# Binding the strand edge and side-chain surface of a Sen15 domain

A protein strand poses a chemical problem with two sides: its backbone needs precisely placed hydrogen-bond partners, while its side chains mix grease with charge. How can one small binder satisfy both? Here a 93-residue minibinder meets such a strand in a Sen15 domain-containing protein, a tRNA-splicing endonuclease subunit from Agaricomycotina. Every structure and binding effect below is computed, and none is measured.

Target: MLHSSLSPLQPFLQKYPSSAPSLIQAYSDLLFTQHWTELTLLDLPVGRVAISGHKPTEQGAKLVLPCSLDESLSLHWLSQVFAALGPQVPELYLGIVSPDSSIVYYKISKGIVKPPM

Starting binder: EIELEFEIPLPDDGDERLRLTIESNASNAAIFESFRKLIRDFVESLDLTDEQFEDLLEQIKEAYDEMEENGVDYDEGELDEFIEELIEIYRRR

Computed backbone of the complex, before any changes:
Amino acid sequence: MLHSSLSPLQPFLQKYPSSAPSLIQAYSDLLFTQHWTELTLLDLPVGRVAISGHKPTEQGAKLVLPCSLDESLSLHWLSQVFAALGPQVPELYLGIVSPDSSIVYYKISKGIVKPPM
Amino acid sequence: EIELEFEIPLPDDGDERLRLTIESNASNAAIFESFRKLIRDFVESLDLTDEQFEDLLEQIKEAYDEMEENGVDYDEGELDEFIEELIEIYRRR
């Protein structure tokens, strides 16, 4: 049963059924646990939906890409994601959703080479 | 919340790198499981040079040290097994 606050997800759950569980879990976590506001959904041309919203006490919208712990991610695919978002979007959160519904968020950014320390 | 800085080269983009920072309240086990999964997936998807792979291994060891400094204990045998797994993956490429 989909909580009424999650109704904006419904078209994307139908369009992308294999990623639906991770999208539901991440959207619910951001909305109810992390208390993000103004959540909107971005249908990316790489076959995934990203969540845009505002973190409490931070300025500017942030992007979260829900992913399942069980799926394989490639850096080539991640490059395509950044290309689809455009050069004005320098960072993205990956929300890695475990089978126990816990989520680990990784902030991923593109940067020019920084020497290793 | 653990702030790790981890740089991985992007394929076909030359000088660009991905940086990773962990922002999570998840359990230690979930953090390690997801971290190993991401690194494994990234190594499988890249044609790293030997130098880049050695740098990656050093960054992994530094990340584990940082986790331990923040009270996220790990088993030394688990790290050794992960390193050996990555070497095997790298050699297959």
């Amino acid at each position: 049963m989909l909580h009424s606050s999650l109704s904006p997800l419904q078209p994307f759950l139908q369009k992308y059924p294999s990623s639906a569980p991770s999208l539901i879990q991440a959207y619910s976590d951001l909305l109810f646990t992390q208390h993000w506001t103004e959540l909107t959904l971005l249908d990316l041309p790489v076959g995934r939906v990203a969540i845009s919203g505002h973190k409490p006490t931070e300025q500017g919208a942030k992007l979260v890409l829900p992913c399942s712990l069980d799926e394989s991610l490639s850096l080539h695919w991640l490059s395509q994601v950044f290309a689809a978002l455009g050069p004005q979007v320098p960072e993205l959160y990956l929300g890695i959703v475990s089978p126990d519904s816990s989520i680990v968020y990784y902030k991923i950014s593109k940067g020019i080479v920084k020497p290793p320390m | 919340e653990i702030e790790l800085e981890f740089e991985i080269p992007l394929p076909d983009d030359g000088d660009e790198r991905l940086r990773l920072t962990i922002e999570s309240n998840a359990s230690n086990a979930a953090i390690f499981e997801s971290f190993r999964k991401l690194i494994r997936d990234f190594v499988e998807s890249l044609d790293l040079t030997d130098e880049q792979f050695e740098d990656l291994l050093e960054q992994i060891k530094e990340a584990y040290d940082e986790m331990e400094e923040n009270g996220v204990d790990y088993d030394e045998g688990e790290l050794d097994e992960f390193i050996e797994e990555l070497i095997e993956i790298y050699r297959r490429r």

The binder's second strand pairs with the target's, and its first helix lies alongside. Replacements are always in the binder, and each mutant is built on and compared with the parent, the best design so far.

## The paired strands and the helix beside them

R17 and R19 pair with the backbone of target G111 and S109, S34 sits against target I96, V104 and Y106, and S45 hydrogen-bonds to the backbone of target L75. Is binding gained or reduced with R17Q, R19T, S34M and S45N?

Prediction: Greatly reduced. No reliable bound structure emerges. Methionine may crowd the space that serine fills, though any of the replacements could contribute.

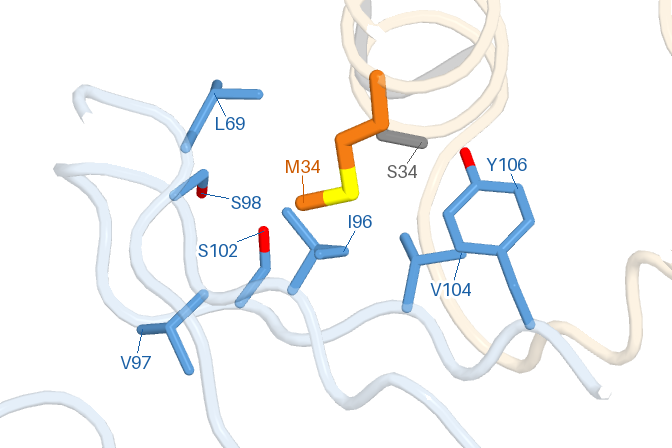
S34M near target I96, V104 and Y106, with the old side chain gray, the new one orange and target residues blue. The close-ups each come from a single predicted structure, whose polar contacts are dashed; the text follows the consensus of the predictions, so the two can differ.

In the binder's loops, L10 touches target K110, P11 touches target L75 and H76, and E23 forms salt bridges with target K55 and K107. Helical D41 bonds to the backbone of target L73. Do L10I, P11E, E23S and D41N compromise binding?

Prediction: Yes, severely. I10 keeps its contact, but E11 and N41 largely disengage, and S23 retains only a backbone bond to target Y105. The cost is probably shared.

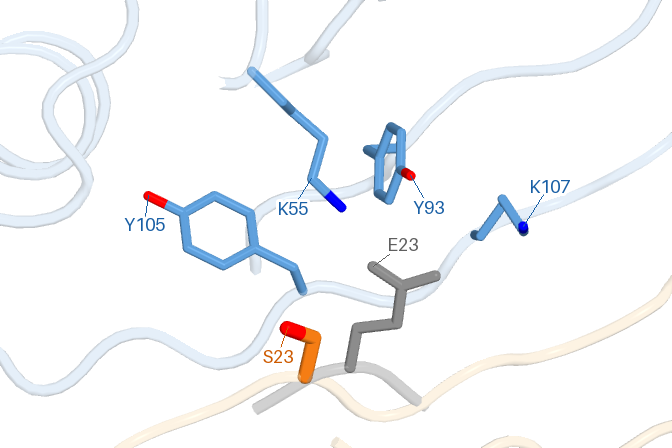
E23S beside target K55, Y93, Y105 and K107.

L18 rests on target L75 and I108, R19 lies near the like charge of target K114, and S34 hydrogen-bonds to target Y106. Suppose we swap in L18G, R19I and S34A. Is that an upgrade?

Prediction: No, a steep downgrade. A34 still packs but cannot make the side-chain hydrogen bond, G18 loses contact, and I19 no longer pairs with target S109. Glycine plausibly both empties a hydrophobic site and loosens the strand.

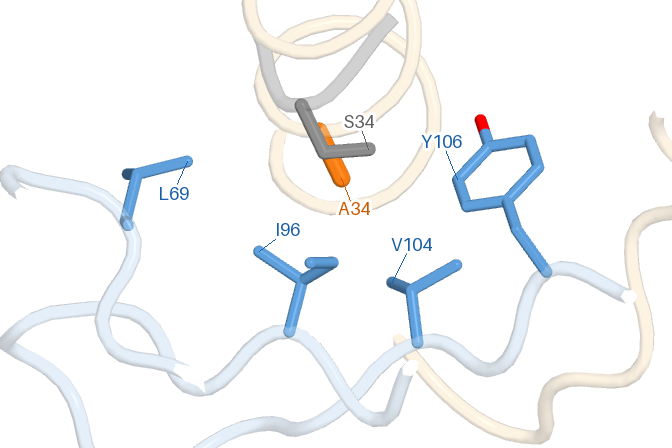
S34A among target L69, I96, V104 and Y106.

R19 still sits near target K114, I22 touches target Y106, and I60, in the second helix, is off the interface. Does binding rise after R19W, I22V and I60V?

Prediction: Yes, it rises sharply, and this mutant becomes the parent. W19 keeps the backbone bond to target S109 and spreads across target G111 through P115. V22 still meets target Y106, and V60 makes no contact. Trading charge repulsion for a broad aromatic surface is the likeliest explanation, although it is not tested alone.

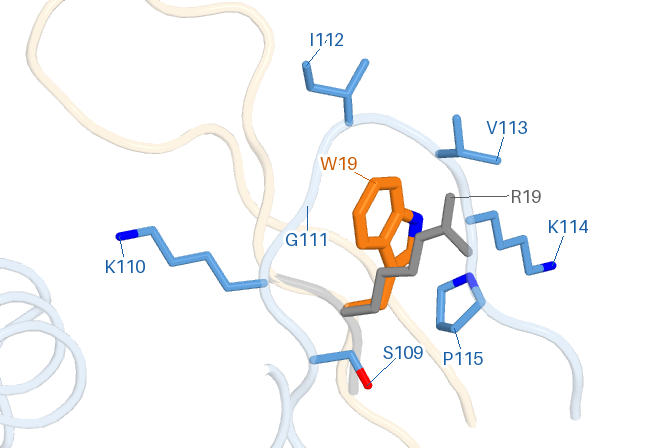
R19W along the target segment from S109 to P115.

L18 now packs against target F82, I108 and K110, E23 engages target K55, Y93 and K107, and A26 grazes target I103 and V104. Is binding gained or reduced with L18F, E23Y and A26E?

Prediction: Reduced, by a wide margin. F18 reaches target L75 and L78 as well, and E26 packs on target S102 through V104, but Y23 keeps only its backbone bond. The added contacts apparently fail to repay what is disturbed around position 23.

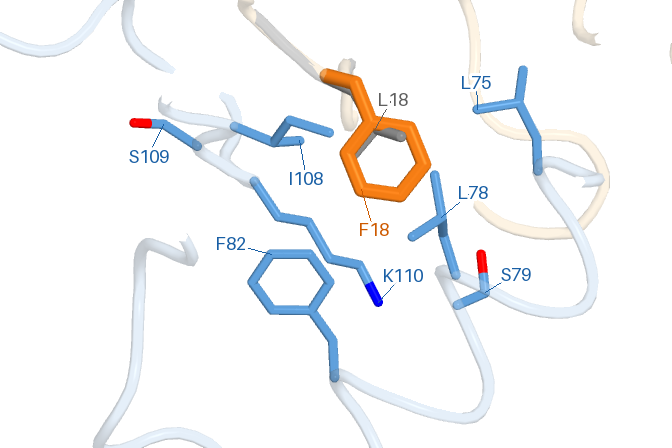
L18F among target L75, L78, F82, I108 and K110.

R17 pairs with target G111, L20 touches target I108, L38 covers target I96 and Y106, and E23 holds its salt bridges. Do R17W, L20V, E23M and L38F compromise binding?

Prediction: No, the mutant roughly matches the parent, which stays. W17 keeps the pairing, V20 adds target Y106, and F38 meets target L73, Y106 and I108. M23 loses the salt bridges yet still packs on target Y93 and K107. That packing, or the other replacements, may compensate for the charge.

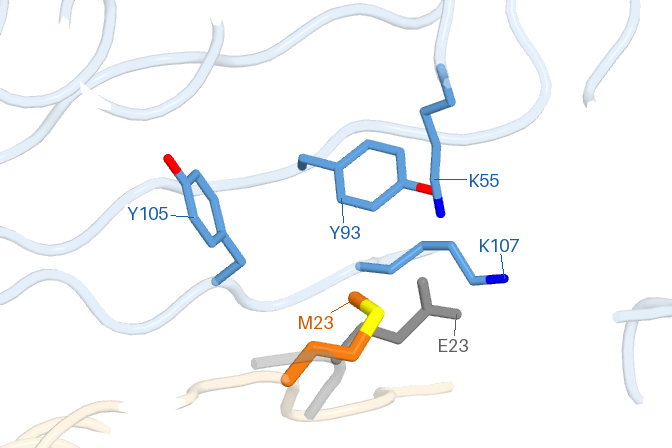
E23M beside target K55, Y93, Y105 and K107.

## The flanks of the paired strands

On the first strand, E5 forms a salt bridge with target K114. L18 lies against target F82 and I108, while F42 and S45 meet target L75. Would swapping in E5F, L18K, F42Y and S45K be an upgrade?

Prediction: No, a major downgrade, with no dependable pose. One plausible cause is the cost of burying lysine's charge among hydrophobic side chains at position 18.

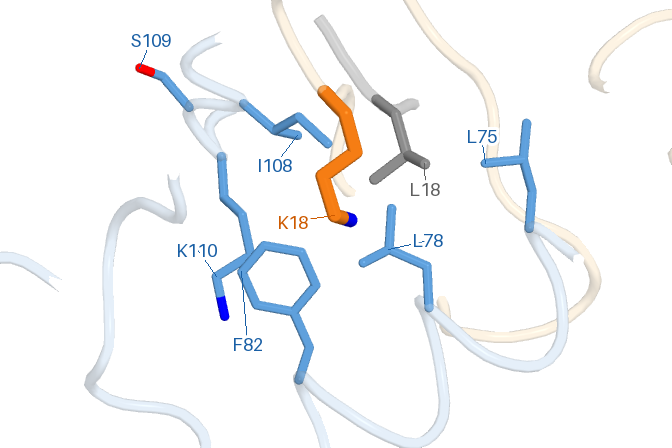
L18K near target L75, F82, I108 and K110.

I8 touches target L75, L18 fills its hydrophobic site, S24 bonds to the backbone of target I103, and K37 bonds to that of target L69 and E71. Does binding rise after I8L, L18R, S24L and K37H?

Prediction: No, it falls steeply, and the binder's placement becomes uncertain. Arginine again brings charge to position 18, leucine lacks serine's hydroxyl, and histidine has less reach than lysine. Any of these may matter.

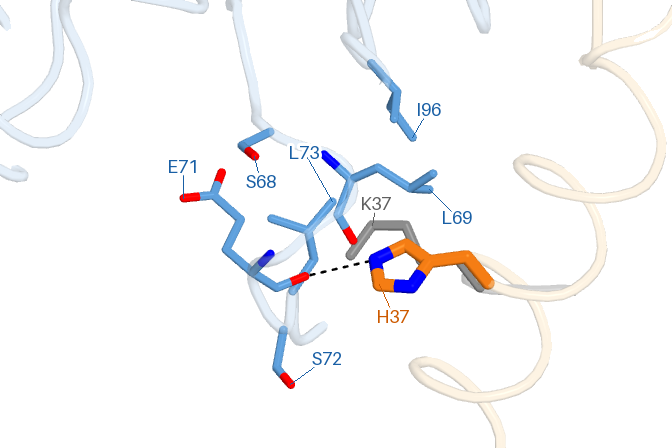
K37H beside target L69, E71, L73 and I96.

I8 rests on target L75, while E33 and K37 both lie against target L69. Is binding gained or reduced with I8W, E33N and K37W?

Prediction: Strongly reduced. W8 leaves the target and N33 scarcely reaches it. W37 packs broadly and bonds to the backbone of target E71, but no longer to that of L69. A ring seems an incomplete substitute for lysine's flexible hydrogen-bond donor.

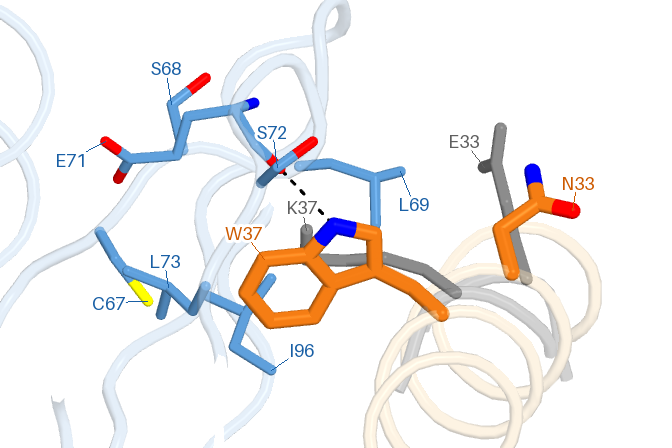
K37W and E33N near target L69, E71, L73 and I96.

E5 pairs with target K114, whereas P9 and A26 only brush target L75 and V104, respectively. Do E5L, P9Y and A26L compromise binding?

Prediction: Yes, heavily. L26 packs on target V104, but L5 and Y9 make no lasting contact, and binder F6 and I8 lose target Y106 and L75. The first strand may shift, though the contacts do not explain so large a drop.

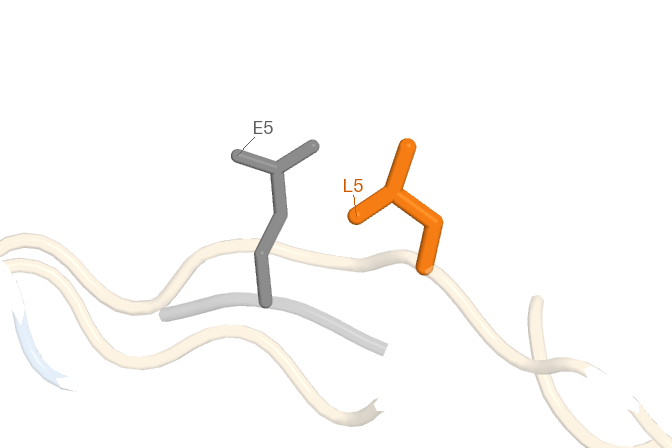
E5L, with the old binder laid onto the new pose and no target residue close enough to draw.

F6 touches target Y106 and I31 touches target V104, while E5 keeps its salt bridge and K37 its backbone bonds. Suppose we introduce E5N, F6L, I31L and K37F. Is that an upgrade?

Prediction: No, a large downgrade. N5, L6 and L31 make little or no contact. F37 packs on target L69, E71, L73 and I96, but its ring cannot donate hydrogen bonds, which may add to the loss.

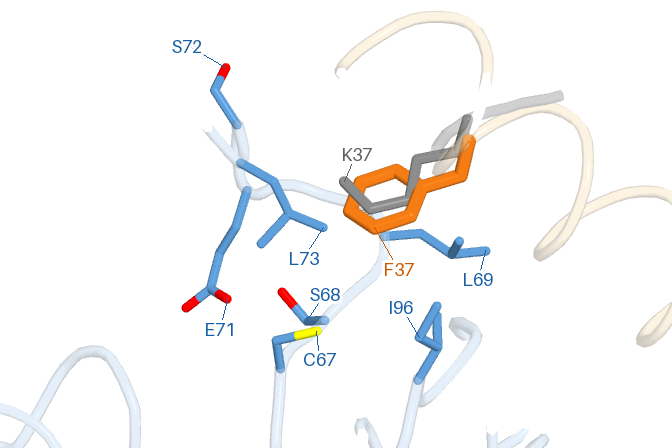
K37F against target L69, E71, L73 and I96.

W19 covers target G111 through P115, E23 bridges target K55 and K107, and N25 grazes target Q34. Does binding rise after W19Y, E23Y and N25H?

Prediction: No, it falls. Y19 still packs on target V113 through P115 and bonds to the backbone of I112 and K114. H25 is out of contact, and Y23 touches target Y93 but abandons K55 and K107. Since the ring at 19 stays engaged, position 23 is the likelier culprit.

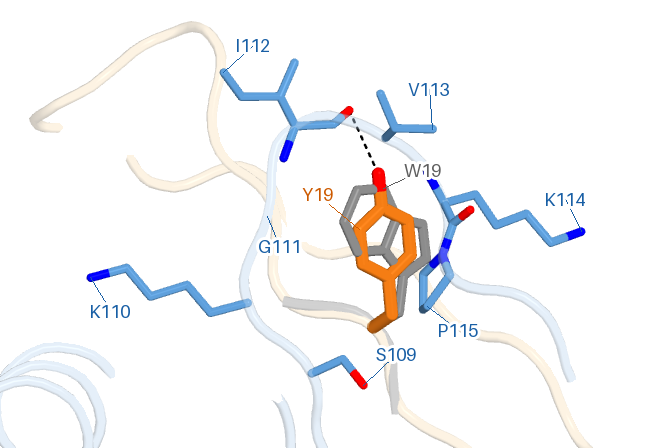
W19Y along the target segment from S109 to P115.

## The central patch and its polar rim

L10 touches target K110, L20 touches target I108, E33 lies on target L69, and F53, in the second helix, has no target partner. Is binding gained or reduced with L10N, L20I, E33R and F53M?

Prediction: Gained, and this mutant becomes the parent. I20 spans target Y106 and I108, R33 forms a salt bridge with target D100, and binder D12 now bonds to target S79. N10 contributes little contact and M53 none. The new charge pair and the fit of a strand-favoring isoleucine may both help.

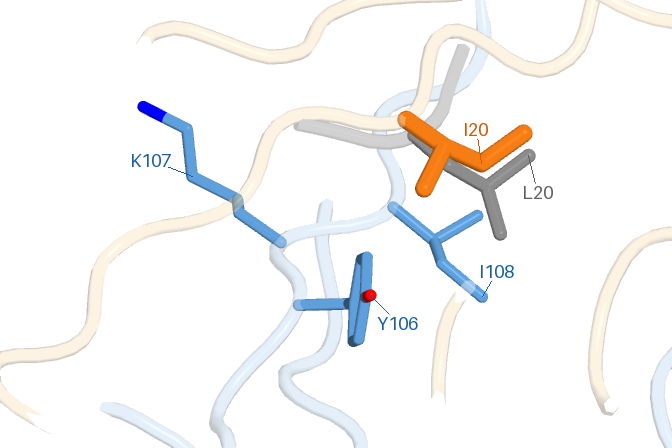
L20I beside target Y106, K107 and I108.

E23 sits between target K55 and K107, D41 bonds to the backbone of target L73, and L46 touches target L75. Do E23R, D41N and L46W compromise binding?

Prediction: Yes, severely. N41 and W46 keep those contacts, but R23 places a positive charge beside the lysines. Turning attraction into repulsion is the probable cause.

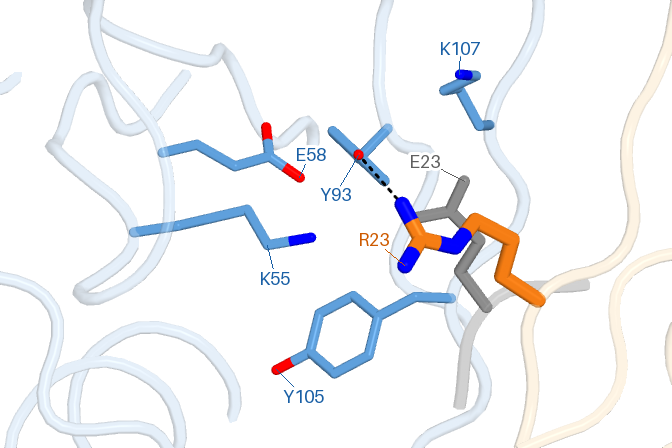
E23R near target K55, E58, Y93 and K107.

E5 pairs with target K114, while D15 and N25 only skim target I112 and Q34. Would swapping in E5P, D15N and N25D be an upgrade?

Prediction: No, more of a wash, so the parent stays. P5 loses the salt bridge, N15 remains marginal, and D25 hydrogen-bonds to target Q34. Either the bridge is worth little or the new bond offsets it.

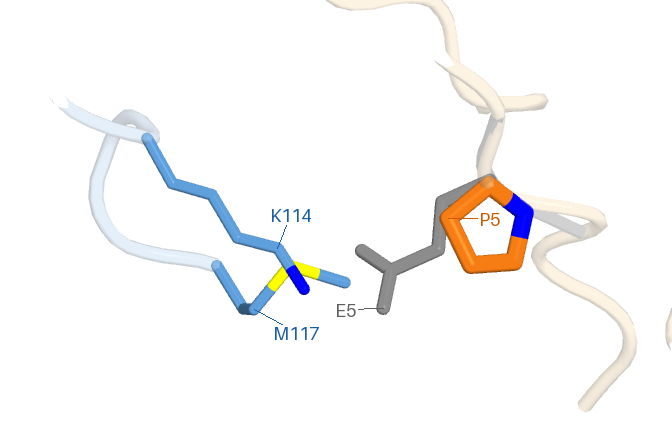
E5P near target K114 and M117.

D15 hardly reaches target I112, S34 nestles against target I96, V104 and Y106, and S45 bonds to the backbone of target L75. Does binding rise after D15Y, S34W and S45F?

Prediction: No, it falls sharply, leaving no trustworthy complex. Large rings in place of closely fitted serines probably hold the helix away from the target.

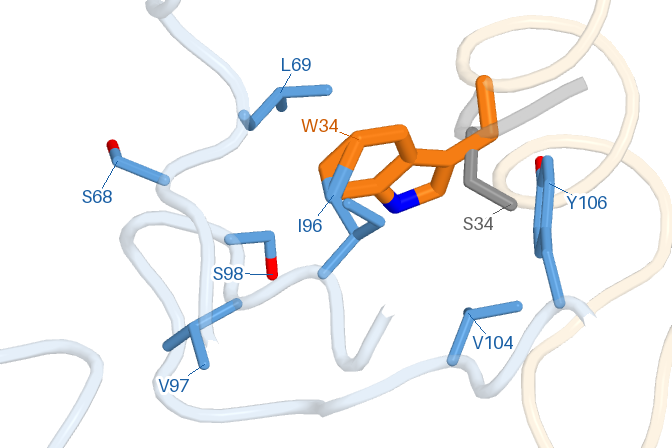
S34W near target L69, I96, V104 and Y106.

R17 pairs with target G111, while S24, K37 and S45 bond to the target backbone at I103, L69 and E71, and L75, respectively. Is binding gained or reduced with R17H, S24M, K37L and S45L?

Prediction: Greatly reduced, and no convincing pose is found. Methionine and leucine lack the polar tips they replace, so target backbone groups are likely left without partners.

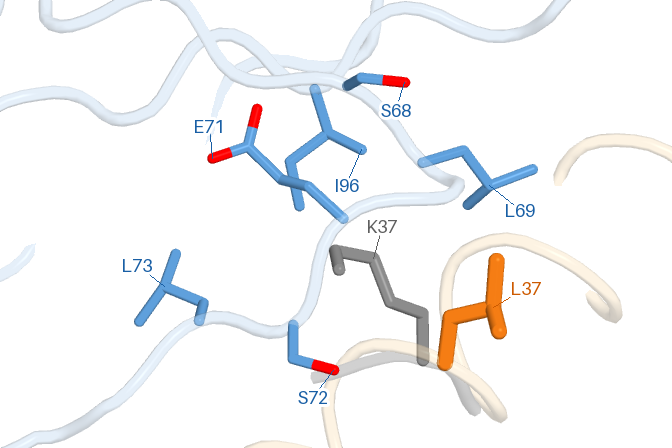
K37L near target L69, E71 and L73, with the mutant laid onto the earlier design's pose.

E16 touches target G111, E23 engages target K55, Y93, Y105 and K107, and L46 rests on target L75. Do E16I, E23T and L46I compromise binding?

Prediction: Yes, substantially. I16 and I46 both meet target L75, but T23 loses even the backbone bond to target Y105, and binder R17 unpairs from target G111. The strand pairing appears to fray at both ends.

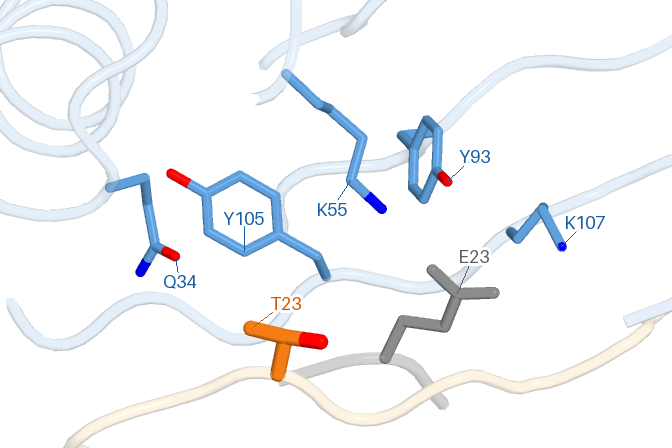
E23T near target Q34, K55, Y93, Y105 and K107.

## The whole interface

The best design carries R19W, I22V and I60V together with L10N, L20I, E33R and F53M. It is predicted to bind far better than the start, with a confidently modelled interface.

Final binder: EIELEFEIPNPDDGDERLWITVESNASNAAIFRSFRKLIRDFVESLDLTDEQMEDLLEQVKEAYDEMEENGVDYDEGELDEFIEELIEIYRRR

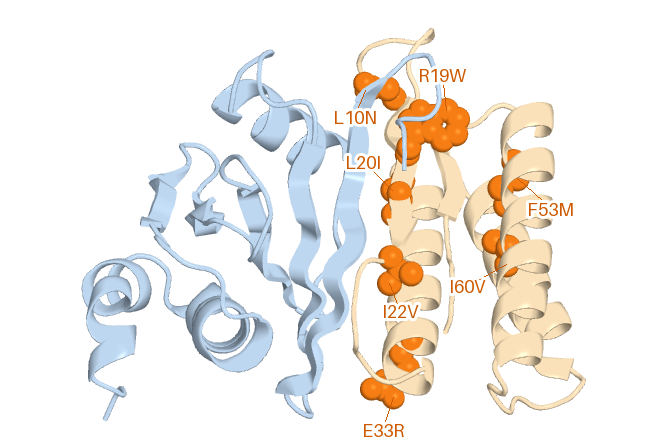
The final complex, with the target pale blue, the binder pale orange and side chains that differ from the start shown as orange spheres.

What does this target want? The predictions, all drawn from grouped replacements, favor an intact strand pairing from binder position 17 to 23. Along it they favor leucine at 18 against target I108, an aromatic ring at 19 (tryptophan in the best design) over target V113 through P115, and branched hydrophobic side chains at 20 and 22 against target Y106. Glutamate suits position 23, beside target K55 and K107, although methionine is tolerated in one combination.

Around the helix, the predictions favor small serines at 24, 34 and 45, lysine at 37 and aspartate at 41, all making hydrogen bonds. Hydrophobic residues at 38, 42 and 46 cover target I96, Y106 and L75, and arginine at 33 can reach target D100.

They disfavor glycine or positive charge at 18, arginine, tyrosine or short side chains at 23, bulk at the serine positions, and rings or leucine at 37. Extra packing is expected to help only where it spares the hydrogen bonds and charge pairs that position the binder.